# A nanobody against a DUF2225 domain-containing protein

The starting design is a nanobody modelled against a DUF2225 domain-containing protein from Bacilli.

Target sequence: MIYELQPLYDKEVCCLFCEMPFQTKRMRSRFVRVNKIHSDFYTEYKDASLNPVFYEVDVCPHCGFASTEMFNKYFPPGTKAIILEQFQKWKTQDFGRERSVEDAIRTMKLGVLSAMLKKEKNIVIAGLCLRLAWMFRLLKDTEQERRFLEKALLQYEASYQQSDYLKTQMTDMRVLYLIGELSRRLEDEDNAIRYFSRVIQHENKSVERKLVEMAREQWHLIRDKEKVAAVN

Starting nanobody: QLQLVESGGGLVQPGGSLRLSCEASGFIDERYSNAWYRQAPGKQRELVAFISSDGLIFYADSVKGRFTISRDNAKNTVYLQMNSLRPEDTAIYYCAKRNIDDPSIIFQYWGKGTPVTVSS

Co-folded model of the target and the binder:
Amino acid sequence: MIYELQPLYDKEVCCLFCEMPFQTKRMRSRFVRVNKIHSDFYTEYKDASLNPVFYEVDVCPHCGFASTEMFNKYFPPGTKAIILEQFQKWKTQDFGRERSVEDAIRTMKLGVLSAMLKKEKNIVIAGLCLRLAWMFRLLKDTEQERRFLEKALLQYEASYQQSDYLKTQMTDMRVLYLIGELSRRLEDEDNAIRYFSRVIQHENKSVERKLVEMAREQWHLIRDKEKVAAVN
Amino acid sequence: QLQLVESGGGLVQPGGSLRLSCEASGFIDERYSNAWYRQAPGKQRELVAFISSDGLIFYADSVKGRFTISRDNAKNTVYLQMNSLRPEDTAIYYCAKRNIDDPSIIFQYWGKGTPVTVSS
């Protein structure tokens, strides 16, 4: 008998809040096959059942605290008491198995709640909200997708205003681009043009040429639409 | 060089009680979470009770309401009070400590274990 390597494997982690160890699934990279990456970085996979985004949020089965690799290990004063009170009625649930898209959504919502109670940076909350929007896009739930795109945009704007993305893997240009692209998807074309223009004209434009190219494409589509409307 | 020594195990009748102790020796100036595990013959080691560095406490469902974990930091000792013991509680009981600042996600320190037998 030949054993096939499984796409998912168990990883042991410790809860940031209660410190309890638990197992959670990760996807082996060799099984992640990208079909298309959209303008907001939503990724379509060749096999929809093999989506690594479903497993980005760790949920402690013991206390319910949910976190990602972007979470700070430090808990600001007073936040642990608030978290304990909020998760007081948590009943043991195991998100450490294979996840449906509905499971992924539940883990991401717990992640947003945990991040807010812990007072995580806006950049962290923004990323979770965007992923929630992507999950609802996968379900073709346009109302919920729009709701979480709005939440993501607000958090990316707050992150930019407070510069709290600094010392993360997010660059200035990537935050500006996402604000522009989320504004465009939410039909705020004036805001989209403002932020795409800032990407195109950014001092680091030669370093991140792909973002410039993407911003220029969206900028042109909006400007062309305006020219047609102005004639009429 | 942190060393853990369990004591308090033994033979007890069903419904009886035992109190296990886990004394740590060596220099302890870091923060630790503490756990009791048990391993019955032919079975995998399982978590029984846990206490975080901040004093949050958790129990396995099988022992909830019967077992109590506690800690005396002044004596560097962690306890497991076991009440209403059942034959299925028969196992070797291990204490463990994890330094919460260590990047490793495993318990680094383990005692040698203390046997508990629940039988008439």
């Amino acid at each position: 008998m030949i054993y096939e390597l499984q796409p998912l494997y168990d990883k042991e982690v410790c809860c940031l809040f209660c410190e309890m160890p638990f197992q959670t699934k990760r996807m082996r990279s060799r099984f992640v096959r990208v079909n298309k990456i959209h303008s907001d970085f939503y990724t379509e996979y060749k096999d929809a059942s093999l989506n690594p985004v479903f497993y980005e949020v760790d949920v402690c089965p013991h206390c319910g605290f949910a976190s990602t690799e972007m979470f700070n290990k430090y808990f600001p004063p007073g936040t642990k008491a608030i978290i304990l009170e909020q998760f007081q009625k948590w009943k043991t649930q195991d998100f450490g198995r294979e996840r449906s898209v509905e499971d992924a959504i539940r883990t991401m919502k717990l992640g947003v709640l945990s991040a807010m109670l812990k007072k995580e940076k806006n950049i962290v909350i923004a990323g979770l909200c965007l992923r929630l929007a992507w999950m609802f896009r996968l379900l073709k739930d346009t109302e919920q997708e729009r709701r979480f795109l709005e939440k993501a945009l607000l958090q990316y704007e707050a992150s930019y205003q407070q510069s709290d993305y600094l010392k993360t893997q997010m660059t200035d240009m990537r935050v500006l681009y996402l604000i522009g692209e989320l504004s465009r998807r939410l039909e705020d074309e004036d805001n989209a043009i403002r932020y795409f223009s800032r990407v195109i004209q950014h001092e680091n434009k030669s370093v991140e040429r792909k973002l410039v190219e993407m911003a220029r494409e969206q900028w042109h589509l909006i400007r062309d639409k305006e020219k047609v409307a102005a004639v009429n | 060089q942190l060393q853990l020594v369990e004591s308090g195990g033994g033979l007890v009748q069903p419904g009886g009680s035992l109190r296990l102790s886990c004394e740590a020796s060596g220099f302890i100036d870091e923060r630790y979470s503490n756990a009791w595990y048990r391993q019955a013959p032919g079975k995998q080691r399982e978590l029984v009770a846990f206490i975080s560095s901040d004093g949050l406490i958790f129990y396995a469902d099988s022992v909830k309401g019967r077992f109590t974990i506690s800690r005396d930091n002044a004596k560097n000792t962690v306890y497991l009070q076991m009440n209403s013991l059942r034959p299925e509680d028969t196992a070797i009981y291990y204490c463990a400590k994890r330094n919460i600042d260590d990047p490793s996600i495993i318990f680094q320190y383990w005692g040698k274990g203390t046997p508990v037998t629940v039988s008439s």

Numbering runs sequentially along each chain, not by an antibody scheme. The nanobody's CDR2 lies across target F17 to P21 and reaches target H62, K80 and L84. CDR3 meets target E12 to C14, E19 and P21, while CDR1 touches target E19.

All structures and effects on binding described here are computed, not measured. Each variant is built on and compared with the template, the best design so far. Residues belong to the nanobody unless marked as the target's.

## The end of CDR2

What does I57P do in CDR2?

Prediction: It is expected to enhance affinity and becomes the template. Neither residue holds a steady target contact, but the pose shifts. F50 moves from target E19 to target C18 and H62, L56 trades target C18 for K80, and S52 eases away from target E19. Proline restricts the backbone and may favor this arrangement.

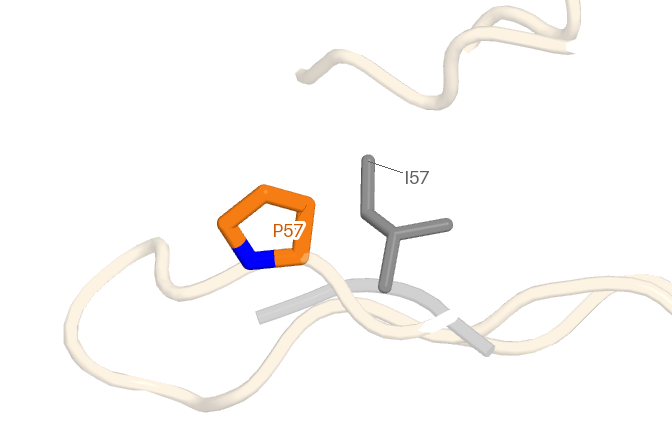
I57P is shown with no target residue near enough to draw; close-ups use gray for the old side chain, orange for the new and blue for the target. The close-ups each come from a single predicted structure, whose polar contacts are dashed; a bond that most other predictions lack is treated as absent in the text.

## Around target F17 to P21

How does F107N in CDR3 fare?

Prediction: A large loss of affinity is expected. F107 rests against target M20 and P21, and the variant has no reliable pose. A small amide probably suits these nonpolar neighbors poorly.

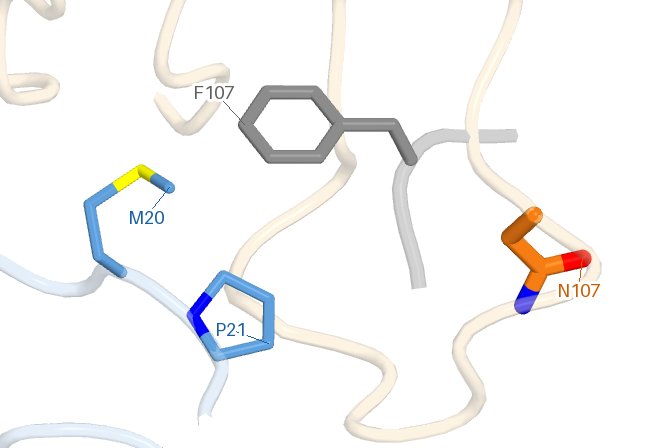
F107N is overlaid on the template's pose beside target M20 and P21.

What follows from S33D in CDR1?

Prediction: This mutation is expected to reduce affinity sharply. S33 only grazes target E19, and with aspartate the nanobody cannot be placed confidently. Repulsion between the two carboxylates is a likely cause.

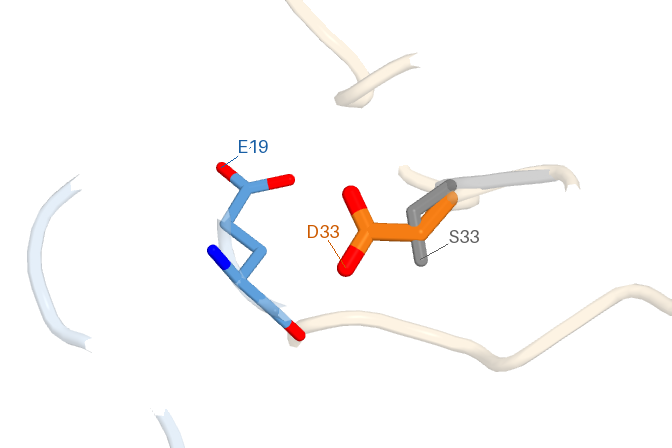
S33D is overlaid on the template's pose beside target E19.

What about the same exchange in CDR2, S53D?

Prediction: Affinity is expected to fall steeply. S53 hydrogen-bonds to target E19 through both backbone and side chain, whereas the variant finds no dependable pose. Aspartate presumably sets a negative charge where the glutamate had a hydrogen-bond donor.

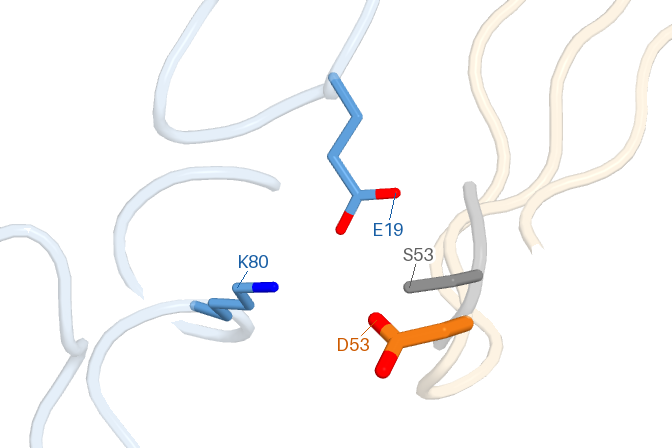
S53D is shown with target E19 and K80.

How does the neighboring mutation S52N compare?

Prediction: It is expected to reduce affinity. Where serine brushes target C18 and E19, asparagine hydrogen-bonds to the backbone of target F17 and packs against target E19. F50 gains target E19 and F58 gains target M20, but F50 loses target C18 and H62, and L56 loses target K80. These losses may outweigh the new bond.

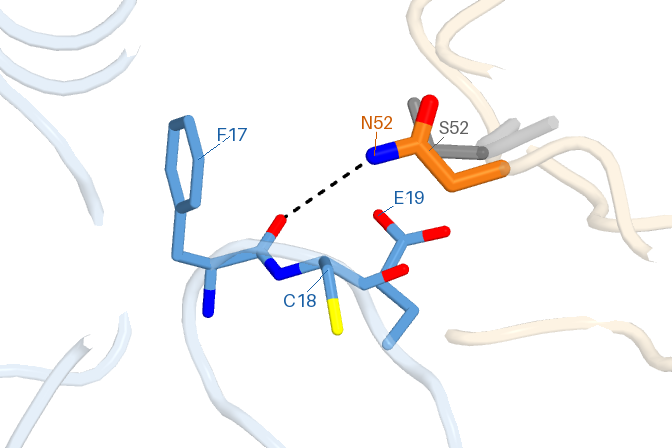
S52N is shown with target F17, C18 and E19.

What happens when CDR2 takes F50E, S53R and D54Q together?

Prediction: Much lower affinity is expected. In the template, F50 packs against target C18, M20 and H62, S53 bonds to target E19, and D54, though near that like charge, forms a salt bridge with target K80. The variant yields no trustworthy pose, and no single mutation can be blamed.

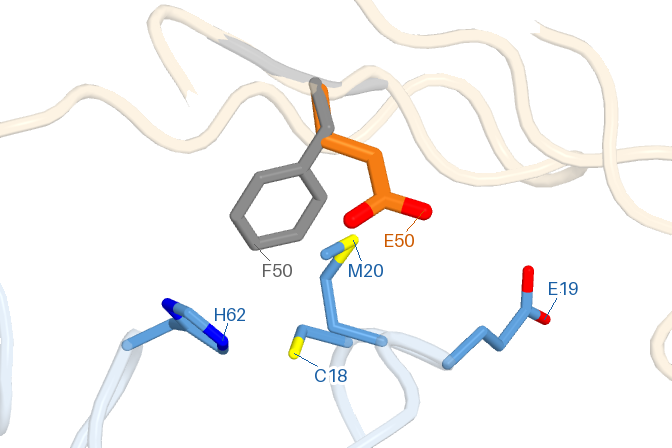
F50E is overlaid on the template's pose among target C18, E19, M20 and H62.

## CDR3 at target E12 to C14

What is the effect of I105V?

Prediction: It is expected to reduce affinity greatly. I105 lies against target E12, V13, C14 and P21, and valine leaves the pose uncertain. Being one carbon smaller, it may fail to span this surface.

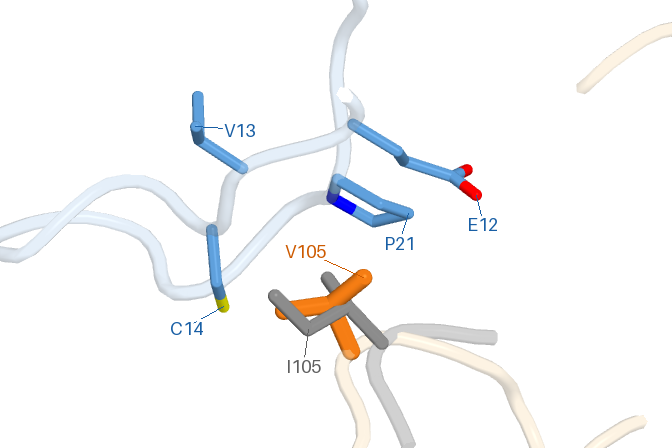
I105V is shown with target E12, V13, C14 and P21.

## Around target C18 to P21

How does F50N in CDR2 fare?

Prediction: It is expected to enhance affinity greatly and joins I57P in the template. The ring's packing with target C18 and H62 gives way to a hydrogen bond to the backbone of target C18. Contact with target M20 remains, and S52 settles against target E19. Satisfying an exposed backbone group plausibly explains the gain.

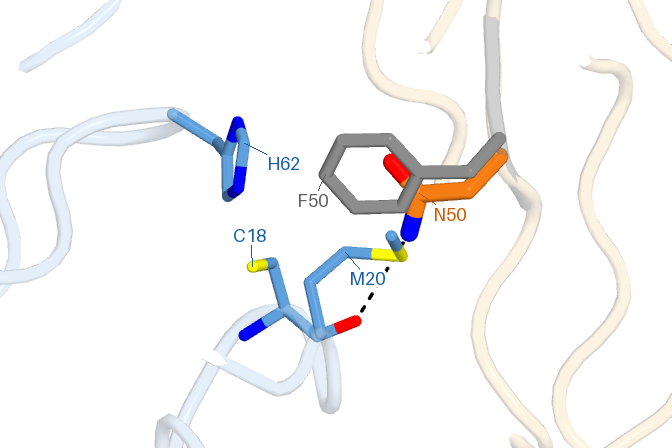
F50N is shown with target C18, M20 and H62.

What does F107A do in CDR3?

Prediction: A steep drop in affinity is expected. Alanine keeps none of phenylalanine's packing with target M20 and P21. In addition, I105 loses target C14 and framework D61 loses target K91 and T92, suggesting that bulk here steadies the wider interface.

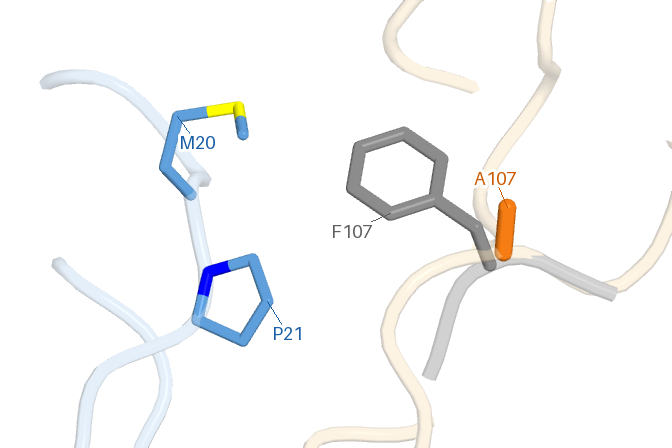
F107A is shown with target M20 and P21.

How do S53Y, L56H and F58I act together in CDR2?

Prediction: They are expected to reduce affinity severely. Y53 keeps only the backbone hydrogen bond to target E19, and H56 keeps target K80 but loses target F17. Where F58 covers target F17, C18, C63 and L84, isoleucine meets target C18 and M20. A new bond from S33 to target E19 apparently cannot compensate, though each mutation's share is unknown.

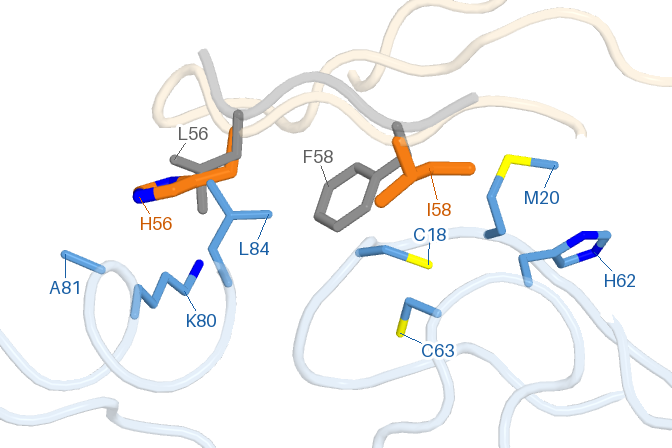
F58I and L56H are shown with target C18, M20, H62, C63, K80, A81 and L84.

What comes of S33N in CDR1?

Prediction: Enhanced affinity is expected, and the mutation is carried forward. Serine skims target C18 and E19, while asparagine packs against target E19, and R98 gains target P21. Extra reach without aspartate's charge may be what helps.

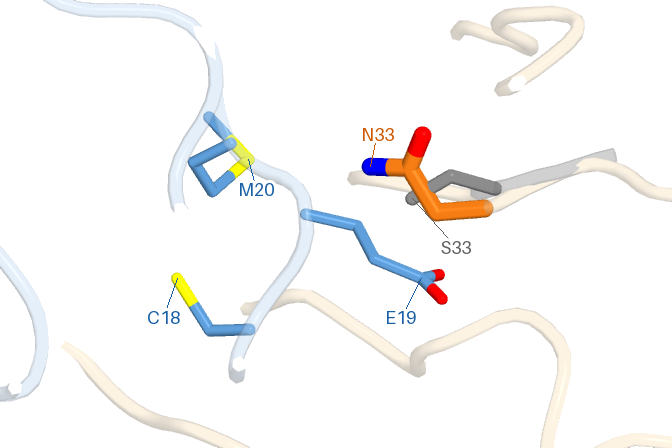
S33N is shown with target C18, E19 and M20.

What if all three CDRs change, through N33L, N50F and I105L?

Prediction: The combination is expected to enhance affinity and becomes the template. L33 keeps target E19 and adds target M20. F50 gives up the backbone hydrogen bond and again packs against target C18, M20 and H62. L105 retains target E12, V13 and P21 but not C14, and F107 loses target P21. A more continuous nonpolar surface around target M20 may help, but no mutation is isolated, so this does not show that phenylalanine beats asparagine at position 50.

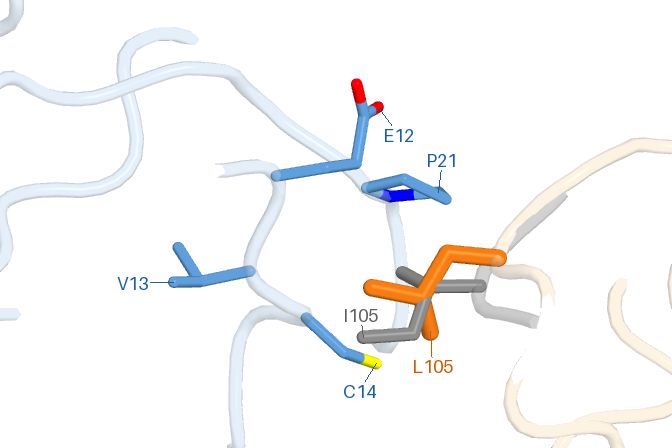
I105L is shown with target E12, V13, C14 and P21.

## CDR2 near target H62, K80 and L84

What does L56F do?

Prediction: Affinity is expected to stay about level, so L56 remains. The ring keeps target K80 and exchanges target F17 for L84, seemingly an even trade.

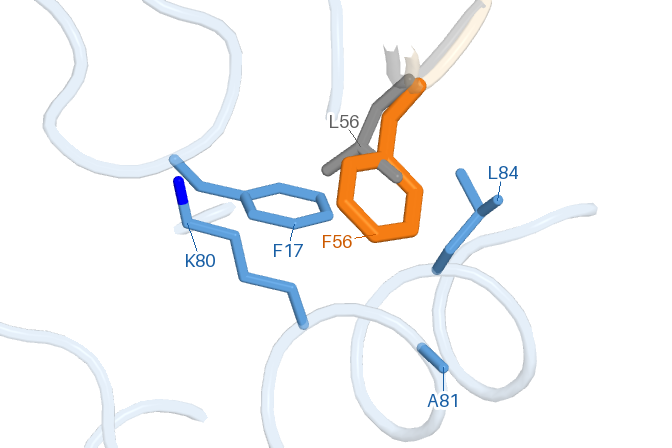
L56F is shown with target F17, K80, A81 and L84.

How does F50L compare with the template?

Prediction: It is expected to reduce affinity. Of the ring's partners, target C18, M20 and H62, only the methionine remains. Leucine offers neither phenylalanine's breadth nor asparagine's hydrogen bond, which may account for the loss.

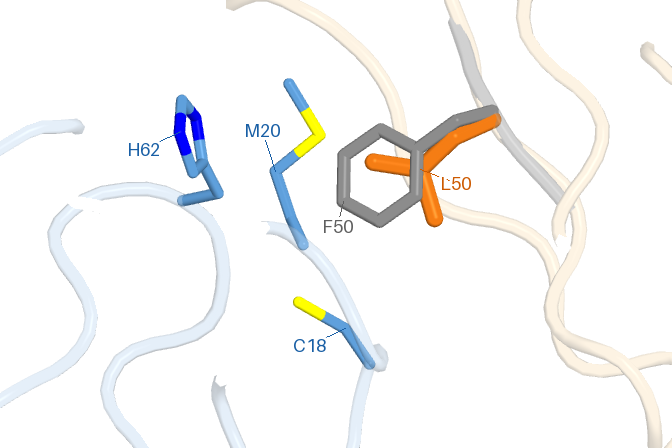
F50L is shown with target C18, M20 and H62.

What follows from P57F?

Prediction: Affinity is expected to fall sharply. P57 makes only glancing contact with target L84, and the variant lacks a reliable pose, so contacts explain little. Losing proline's backbone constraint or adding a bulky ring could unsettle CDR2.

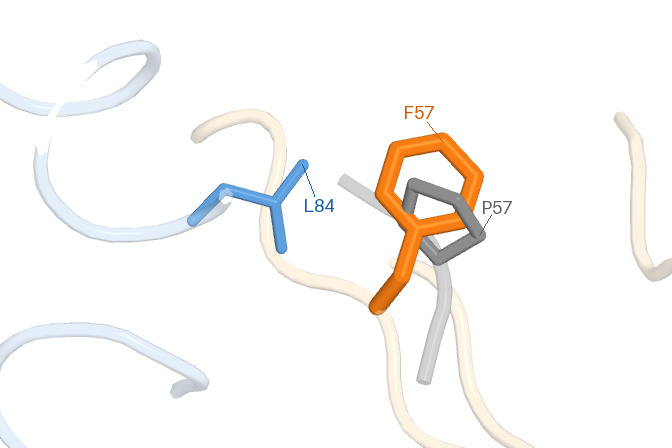
P57F is overlaid on the template's pose beside target L84.

What is the effect of F58M?

Prediction: Reduced affinity is expected. Both side chains touch target F17, C18, C63 and L84, so the contacts do not explain the difference. A rigid ring may fit better than a flexible chain.

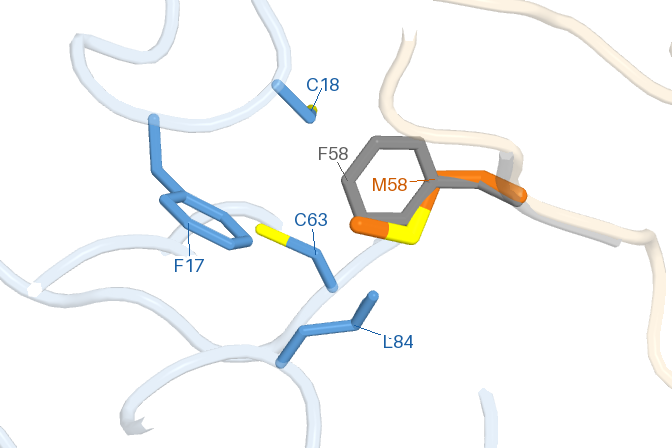
F58M is shown with target F17, C18, C63 and L84.

## CDR3 beside target M20

How does F107L fare?

Prediction: Essentially unchanged affinity is expected, and F107 stays. Phenylalanine packs against target M20, which leucine only brushes. Given the asparagine and alanine variants, nonpolar bulk seems to matter more than aromaticity.

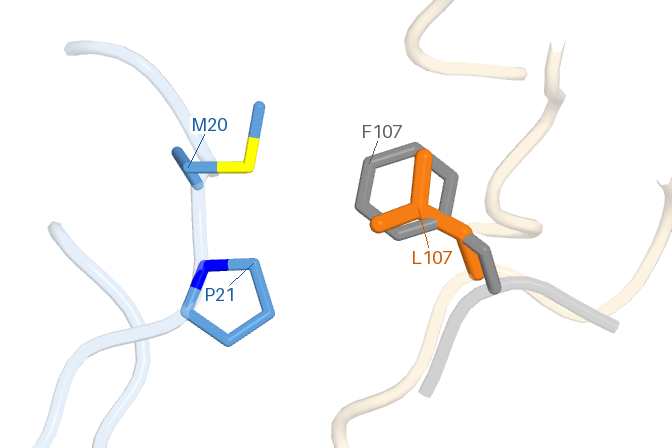
F107L is shown with target M20 and P21.

## The whole interface

The best design carries S33L, I57P and I105L, with position 50 back at phenylalanine. Its interface is confidently modelled, and its affinity is expected to be far higher than the starting design's.

Final nanobody: QLQLVESGGGLVQPGGSLRLSCEASGFIDERYLNAWYRQAPGKQRELVAFISSDGLPFYADSVKGRFTISRDNAKNTVYLQMNSLRPEDTAIYYCAKRNIDDPSLIFQYWGKGTPVTVSS

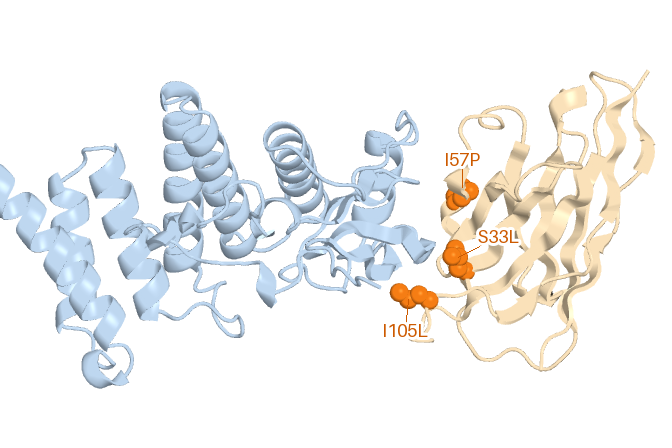
The final complex has the target in pale blue and the nanobody in pale orange, with side chains that differ from the start as orange spheres.

The predictions favor a binder that hydrogen-bonds to target E19 and surrounds the neighboring residues with nonpolar side chains. Serine at 53 supplies such bonds, joined by R98 at that glutamate's backbone. Position 33 favors an uncharged residue larger than serine. At the edges, D54 pairs with target K80 and D61 bonds to target T92, although neither is varied alone.

In CDR2, the predictions favor proline at 57, phenylalanine at 58, and leucine or phenylalanine at 56. Position 50 can use either asparagine's hydrogen bond or phenylalanine's broad packing. CDR3 does best with hydrophobic bulk: isoleucine or leucine at 105, the latter seen only in combination, and phenylalanine or leucine at 107.

The predictions argue against aspartate at 33 or 53, asparagine at 52, leucine at 50, phenylalanine at 57, removing the ring at 58, and side chains smaller than leucine at 105 or 107.